Q: How can a small protein grip a site made of exposed strand backbone, aromatic rings and scattered charges? The target is a bacterial VOC family protein, and the starting design is a 70-residue minibinder.

Target: MSEVIPYLYIKGAAKAIEFYTRAFGARETYARITDGDGRVGHAEITIGASTLMLADEHPEIGVVSPATLGGSHMSFFVAVPDVDDMVKQAVAAGGRLSRPVENKFYGHRAGEITDPFGYRWTLSTKIEDVSEDEVQRRAKEEQKKRAASA

Starting binder: SPNEAEEYQEMYIALAFALREASEKGLTDEEAERVARQTAEDAGFEVLDLKVKKNEEGYFDATIKARKLQ

Backbone model:
Amino acid sequence: MSEVIPYLYIKGAAKAIEFYTRAFGARETYARITDGDGRVGHAEITIGASTLMLADEHPEIGVVSPATLGGSHMSFFVAVPDVDDMVKQAVAAGGRLSRPVENKFYGHRAGEITDPFGYRWTLSTKIEDVSEDEVQRRAKEEQKKRAASA
Amino acid sequence: SPNEAEEYQEMYIALAFALREASEKGLTDEEAERVARQTAEDAGFEVLDLKVKKNEEGYFDATIKARKLQ
Repeated sequence: MSEVIPYLYIKGAAKAIEFYTRAFGARETYARITDGDGRVGHAEITIGASTLMLADEHPEIGVVSPATLGGSHMSFFVAVPDVDDMVKQAVAAGGRLSRPVENKFYGHRAGEITDPFGYRWTLSTKIEDVSEDEVQRRAKEEQKKRAASA
Repeated sequence: SPNEAEEYQEMYIALAFALREASEKGLTDEEAERVARQTAEDAGFEVLDLKVKKNEEGYFDATIKARKLQ
């Protein structure tokens, strides 16, 4: 076993490749196989160093997209050089900022994009080296703040 | 049918792998088309239409219309 490659089923896979290219700098790397109706039977992209495979959904055999399911119960985590730039780029491409970009107590600046096809993307930039003890101290302060605001 | 949709999916994946290899070997469009046709036939399909062309990035794309052999 050398790696895990996600296989995404998407309602509108060709448009999703366009979105991932604009939003995340994806690059289509190998054969796109198209059926006689113009649907994507198989495609492969890279985002950074990672490979993803994708195709149009087939609900008739239970292979469904987030659009057909009514949501996604997983998220992609992407370490990026500049989360603010990438969020701006993803929103301009048609994504929705579903969790705001914030500095987190554990030394990352992070936010979440929901793409137009229903997949969720947590984008994160490490901005600070935080020791384990300091993370624990900050976590306790975060609990106090949340409890006081409840 | 559910079985038929799954067989198409597997055939598309097999085509993608075969055409990736064809790209890496530097095959011509005509050679890659022969590879793709054989791949689909080996998967149990009759090829009704097939277009294989190297794109600007150097990878073979394909459009295929095929039907399951009975």

A: It has to replace water at polar groups while fitting against the nonpolar ones. Here the binder's first helix lies across the site, and its second strand pairs with the target's backbone. All structures and binding effects here are computed, so experiments might disagree.

Q: In the binder, does changing arginine 20 to lysine and isoleucine 64 to leucine compromise binding?

A: Yes, predicted binding weakens. Lys20 keeps the salt bridge to target Glu44, and Leu64 keeps the strand's hydrogen bonds. Elsewhere, packing is gained at target Ile33 and lost at Tyr9 and Glu60, leaving no clear cause.

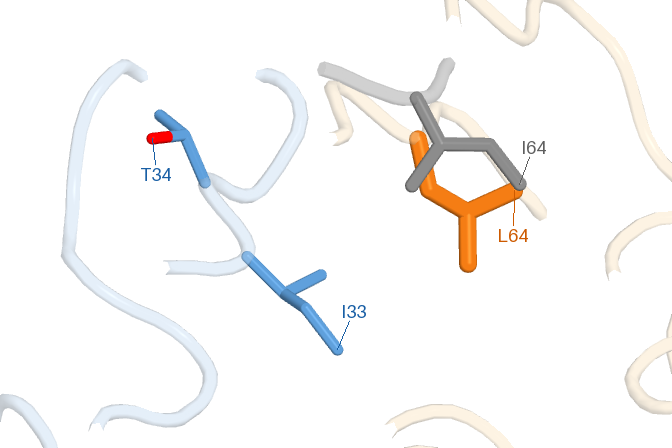
Isoleucine 64 to leucine beside target Ile33 and Thr34, with the old side chain gray, the new one orange and the target's residues blue. Throughout, dashed lines are the polar contacts of just the one model drawn; the description keeps to bonds found in a majority of the models.

Q: Are arginine 20 to glutamate and alanine 62 to isoleucine expected to increase affinity?

A: No, a decrease is expected, and the mutant cannot be placed reliably. Glutamate might repel target Glu44, the arginine's former partner, though added bulk on the strand could also matter.

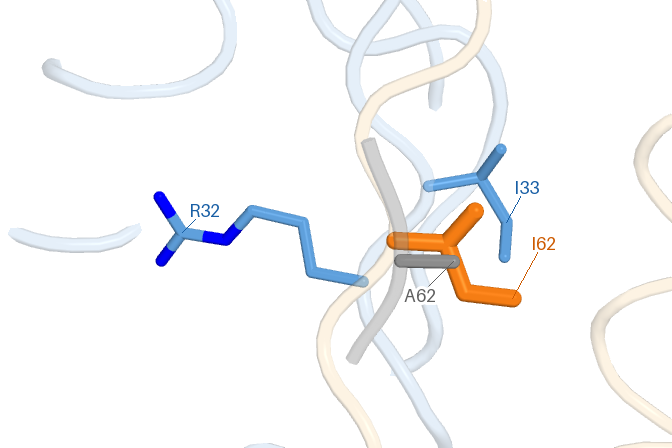
Alanine 62 to isoleucine, with target Arg32 and Ile33.

Q: Do arginine 20 to phenylalanine, tyrosine 59 to lysine and phenylalanine 60 to glutamate disrupt association?

A: Yes, modelled association suffers. Phe20 still meets target Tyr30 but cannot form the salt bridge. On the strand, Lys59 loses the tyrosine's contact with that same ring.

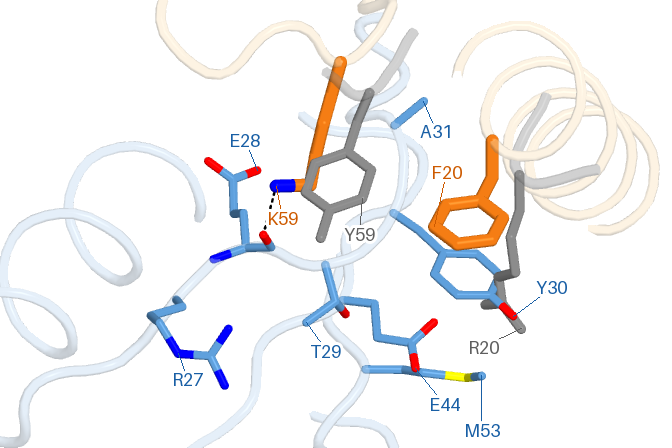
Tyrosine 59 to lysine and arginine 20 to phenylalanine, near target Thr29, Tyr30 and Glu44.

Q: Do proline 2 to serine, alanine 5 to tyrosine and aspartate 61 to leucine leave binding unchanged?

A: No, predicted binding goes down. Tyr5 reaches target His58 and Val63, but the helix loses packing against target Tyr9, His42 and Met53, perhaps displaced by the ring. Leu61 also gives up a hydrogen bond to the backbone of target Arg32.

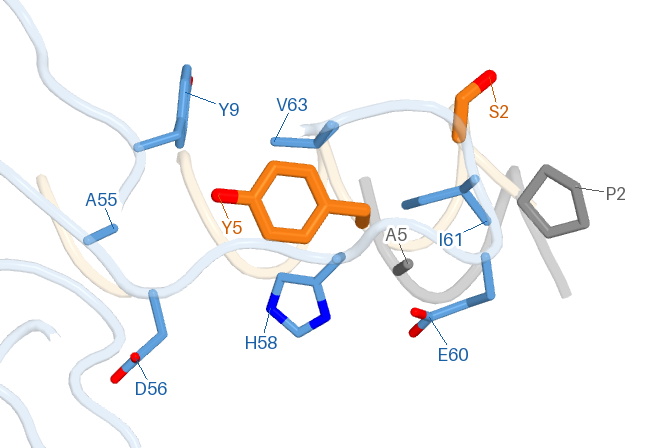
Alanine 5 to tyrosine and proline 2 to serine, near target His58, Ile61 and Val63.

Q: Do alanine 16 to threonine and arginine 20 to lysine compromise binding?

A: Yes, in the prediction they do. Thr16 adds contact with target Tyr30, while Lys20 hydrogen-bonds to that tyrosine and drops the salt bridge. Both mutants with Lys20 fare worse, though neither isolates it.

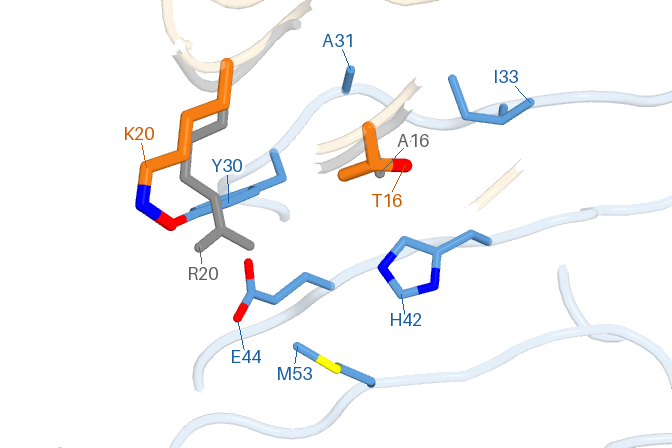
Alanine 16 to threonine and arginine 20 to lysine, with target Tyr30, His42 and Glu44.

Q: Should isoleucine 13 to phenylalanine, alanine 16 to leucine and phenylalanine 60 to tryptophan raise affinity?

A: No, it is expected to fall, and no dependable binding geometry emerges. The binder's Ile13 and Ala16 both rest against target His42, so enlarging them together may crowd it.

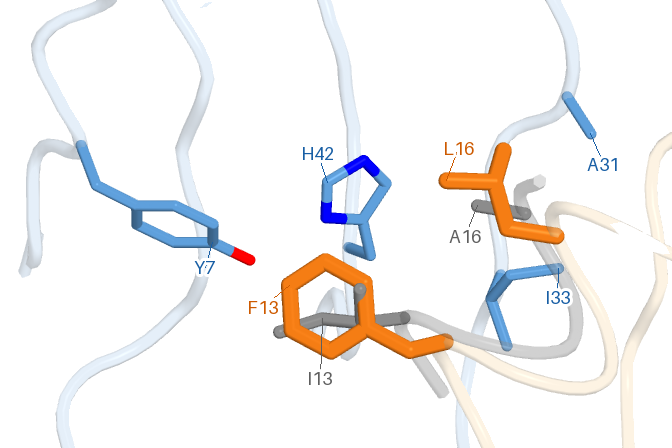
Alanine 16 to leucine and isoleucine 13 to phenylalanine, near target Tyr7 and His42.

Q: Do alanine 5 to glycine and isoleucine 64 to glutamate disrupt association?

A: Yes, computed association weakens, and the binder's placement becomes uncertain. Glycine removes the methyl that meets target Glu60 and Ile61 and may loosen the helix, while glutamate generally suits a strand less than isoleucine does.

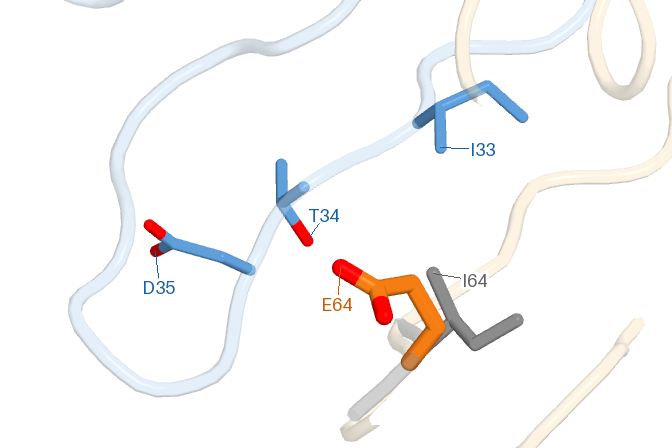
Isoleucine 64 to glutamate, beside target Ile33, Thr34 and Asp35.

Q: Do glutamate 6 to tyrosine, alanine 16 to phenylalanine and glutamate 24 to lysine leave binding unchanged?

A: No, predicted binding goes up, and this becomes the best design so far, on which the next changes build. Where Ala16 meets only target His42, Phe16 also spans Tyr30, Ala31 and Glu44. The binder's Tyr6 and Lys24 make no lasting contact, so the new ring at 16 is the likeliest contributor. The gain comes despite losing Arg20's salt bridge.

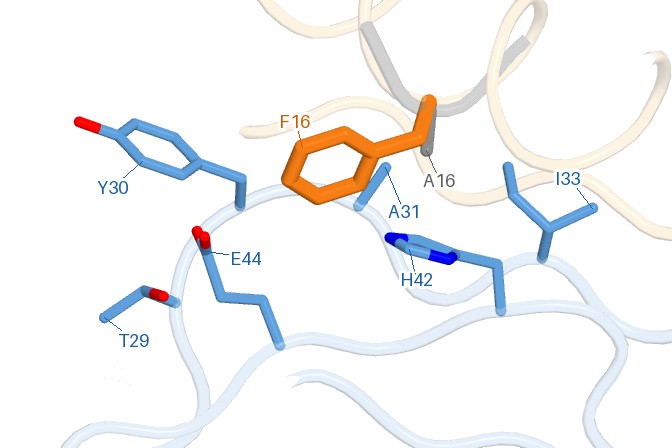
Alanine 16 to phenylalanine, among target Tyr30, Ala31, His42 and Glu44.

Q: Against that design, do leucine 15 to valine, phenylalanine 60 to arginine and alanine 62 to valine compromise binding?

A: No, predicted binding roughly matches it, and the changes are not kept. Val15 withdraws from target Ile33 as Val62 moves against it. Backbone pairing is gained at binder position 60 and partly lost at 64, so the effects may cancel.

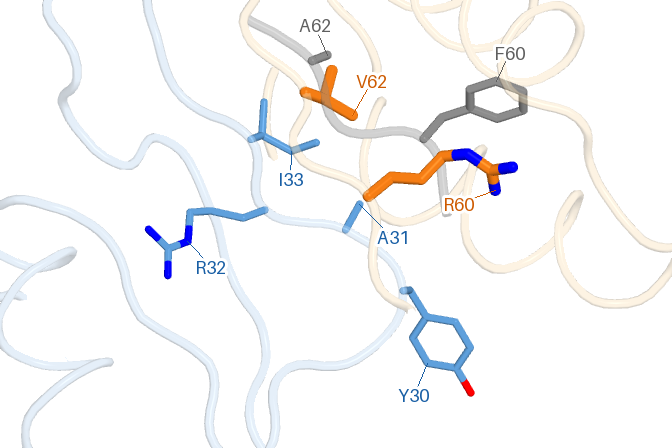
Alanine 62 to valine and phenylalanine 60 to arginine, along target Tyr30 through Ile33.

Q: Are glutamine 9 to methionine, arginine 20 to valine and isoleucine 64 to valine expected to increase affinity?

A: No, little change is expected. Met9 trades a hydrogen bond to target Tyr9 for packing with target Tyr9, His58 and Val63, while Val64 loses its bond to target Gly36. Val20 still touches target Tyr30, suggesting that arginine is dispensable in this setting.

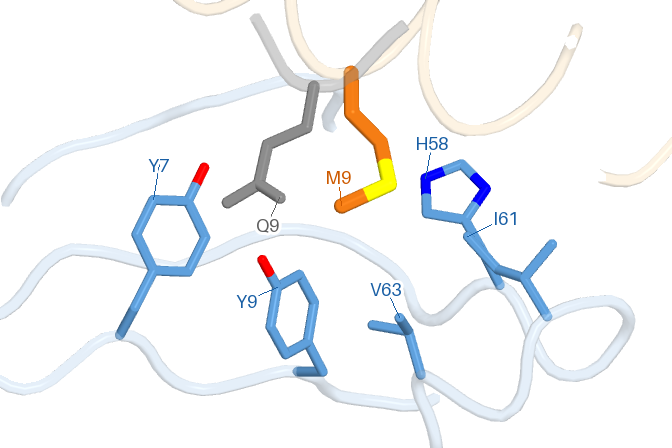
Glutamine 9 to methionine, near target Tyr9, His58 and Val63.

Q: Do glutamate 7 to tyrosine, glutamate 33 to glutamine and aspartate 61 to glutamate disrupt association?

A: No, modelled association is essentially unaffected. Binder positions 7 and 33 lie off the interface. Its Glu61 loses the hydrogen bond to target Arg32, apparently at little cost.

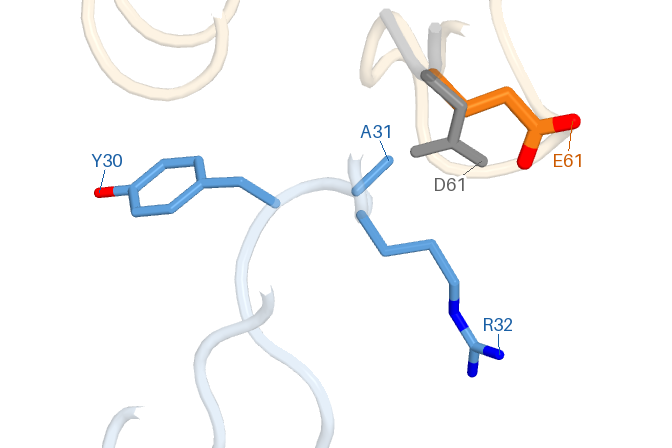
Aspartate 61 to glutamate, beside target Ala31 and Arg32.

Q: Do phenylalanine 16 to valine, arginine 20 to alanine and alanine 62 to leucine leave binding unchanged?

A: No, predicted binding drops sharply, with no trustworthy arrangement of the complex. Shrinking both helix residues plausibly uncovers the surface around target Tyr30, though the binder's Leu62 may share the blame.

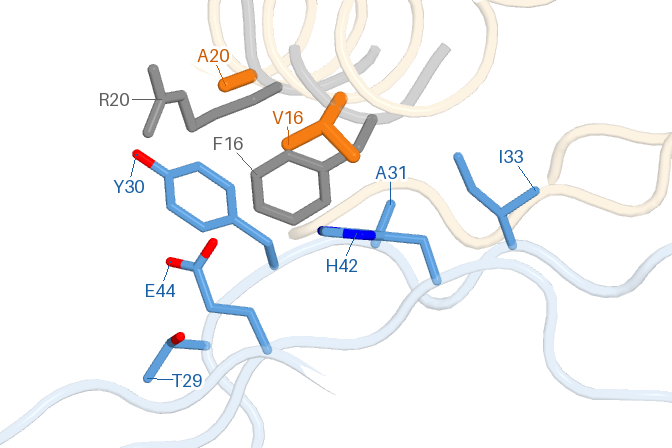
Phenylalanine 16 to valine and arginine 20 to alanine, with target Tyr30, His42 and Glu44.

Q: Do tyrosine 12 to phenylalanine, leucine 15 to phenylalanine and glutamate 57 to aspartate compromise binding?

A: Yes, the predicted loss is large. Both rings still meet target Ile33, but the shorter Asp57, in a binder loop, loses a salt bridge to target Arg27, and Ile13 leaves target His42. These contacts do not readily explain so steep a fall.

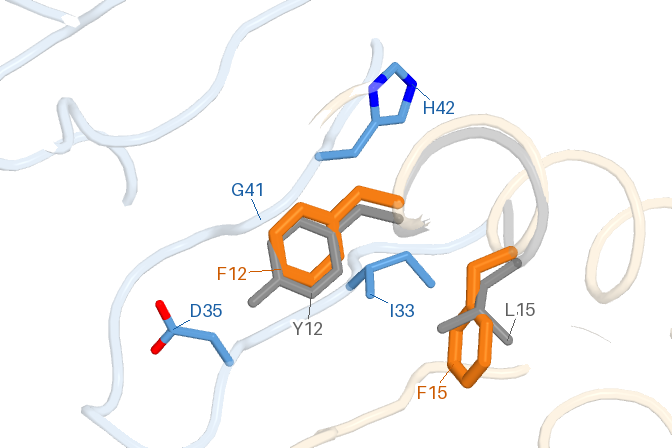
Tyrosine 12 to phenylalanine and leucine 15 to phenylalanine, near target Ile33, Asp35 and Gly41.

Q: Should leucine 15 to phenylalanine, phenylalanine 60 to serine and aspartate 61 to leucine increase affinity?

A: No, a decrease is expected. Ser60 gains backbone pairing with target Tyr30 and Arg32, but the binder's Leu61 loses the aspartate's hydrogen bond, and Ile64 lets go of target Gly36. Phe15 reaches no new partner.

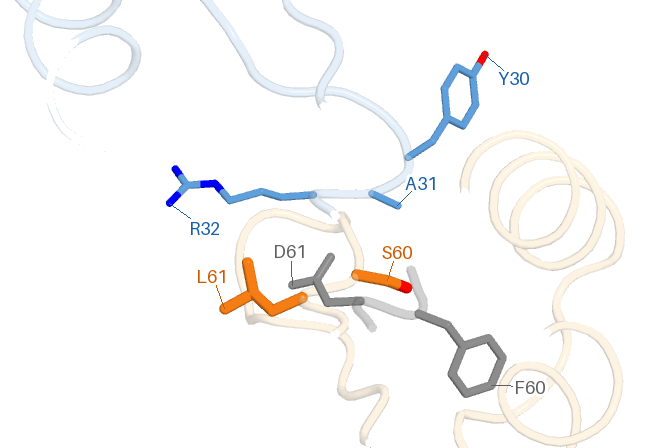
Phenylalanine 60 to serine and aspartate 61 to leucine, along target Tyr30 through Arg32.

Q: Do serine 23 to valine and arginine 34 to lysine disrupt association?

A: No, predicted association is strongly promoted, and both join the best design so far. Ser23 has no stable partner, whereas Val23 lays a nonpolar side chain against target Tyr30. The binder's Phe60 also gains backbone pairing with target Tyr30 and Arg32. Since Lys34 sits off the interface on the second helix, valine probably drives the gain.

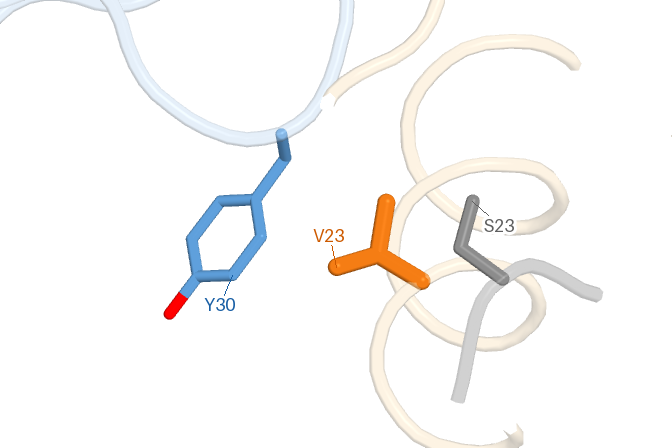
Serine 23 to valine, beside target Tyr30.

Q: Do phenylalanine 17 to tyrosine, threonine 39 to lysine and tyrosine 59 to asparagine leave binding unchanged?

A: No, computed binding rises, and all three are carried forward. Asn59 stays against target Thr29 and Tyr30 and adds hydrogen bonds to the backbone of target Glu28 and Tyr30. A short amide suits exposed backbone and likely explains the gain, as the binder's Tyr17 only grazes the target and Lys39 has no regular contact.

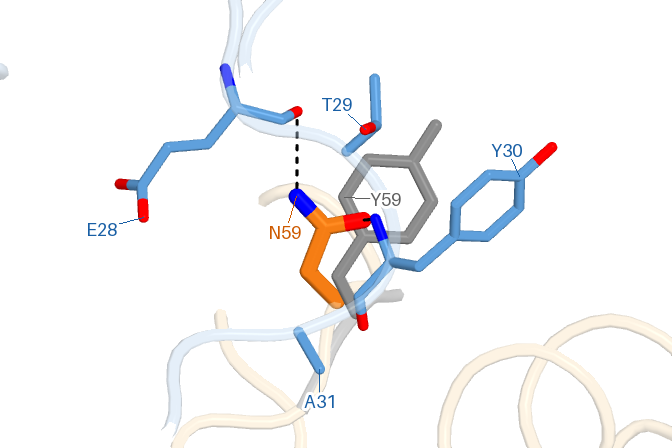
Tyrosine 59 to asparagine, with target Glu28, Thr29 and Tyr30.

Q: Do phenylalanine 16 to valine, arginine 20 to threonine and phenylalanine 60 to isoleucine compromise binding?

A: Yes, severely in the prediction. Thr20 and Ile60 preserve their predecessors' contacts, but Val16 loses target Tyr30, Ala31 and Glu44, meeting only Ile33 and His42. The binder's Asn59 also loses part of its hold. This again points to the ring at 16.

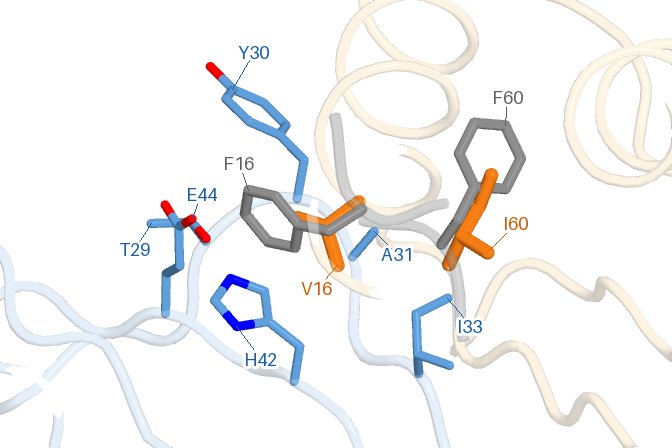
Phenylalanine 16 to valine and phenylalanine 60 to isoleucine, near target Tyr30, Ile33 and His42.

Q: Are proline 2 to glutamine and asparagine 59 to glutamine expected to increase affinity?

A: No, a large decrease is expected. One methylene longer, Gln59 bonds to the target backbone at Ala31 instead of Glu28 and Tyr30, and the binder's Phe16 and Leu19 lose contact with that alanine. Position 2 is peripheral, so amide reach seems the likelier issue.

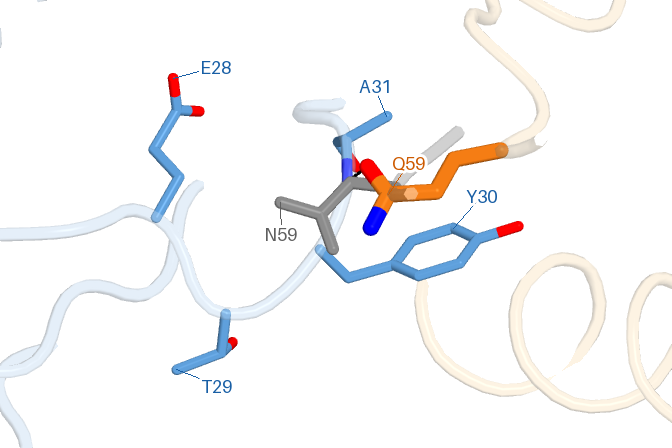
Asparagine 59 to glutamine, along target Glu28 through Ala31.

Q: Do alanine 5 to tyrosine, tyrosine 12 to glutamine and isoleucine 64 to asparagine disrupt association?

A: Yes, modelled association is badly disrupted. Tyr5 gains neighbours and Asn64 keeps the strand paired, but Gln12 loses target Ile33 and Asp35, and the helix comes away from target Ala31. Bulk at 5 may shift the helix, or the ring at 12 may be needed.

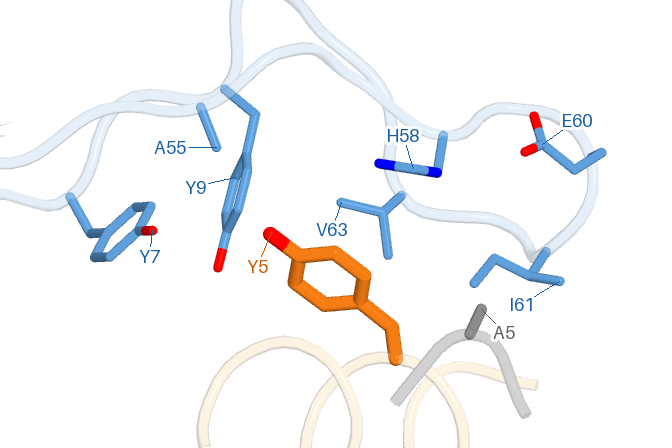
Alanine 5 to tyrosine, among target Tyr9, His58, Ile61 and Val63.

Q: Which design is best overall?

A: The mutant that introduces Tyr17, Lys39 and Asn59, inheriting Tyr6, Phe16, Val23, Lys24 and Lys34. It is predicted to bind far better than the start, with a confidently modelled interface.

Final binder: SPNEAYEYQEMYIALFYALREAVKKGLTDEEAEKVARQKAEDAGFEVLDLKVKKNEEGNFDATIKARKLQ

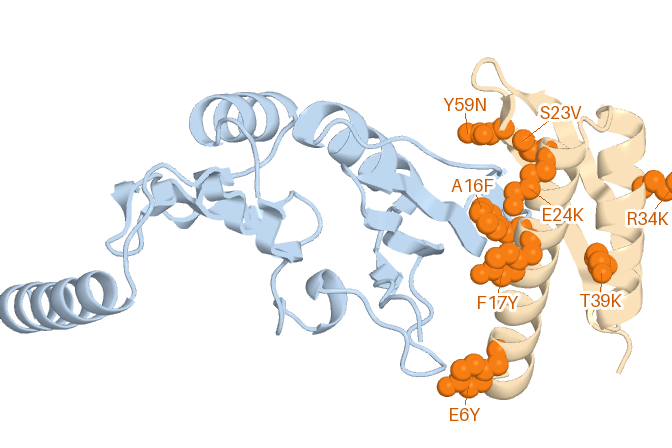
The final complex, with the target pale blue, the binder pale orange and side chains that differ from the start as orange spheres.

Q: What does this target want from a binder?

A: The predictions favor a helix that covers target Tyr30 and its surroundings, with an aromatic ring at binder position 16 and a compact nonpolar residue at 23. Alongside, the binder's Tyr12, Ile13, Leu15 and Leu19 cover target Ile33, His42 and Ala31. They also favor a strand paired through its backbone at 60, 62 and 64, with a short amide at 59. A salt bridge from position 20 appears optional.

The predictions disfavor mutants with valine at 16, glutamine at 59, tyrosine at 5, phenylalanine at 15, leucine at 61 or a replacement for Tyr12. Because these changes always come with others, each preference remains an inference.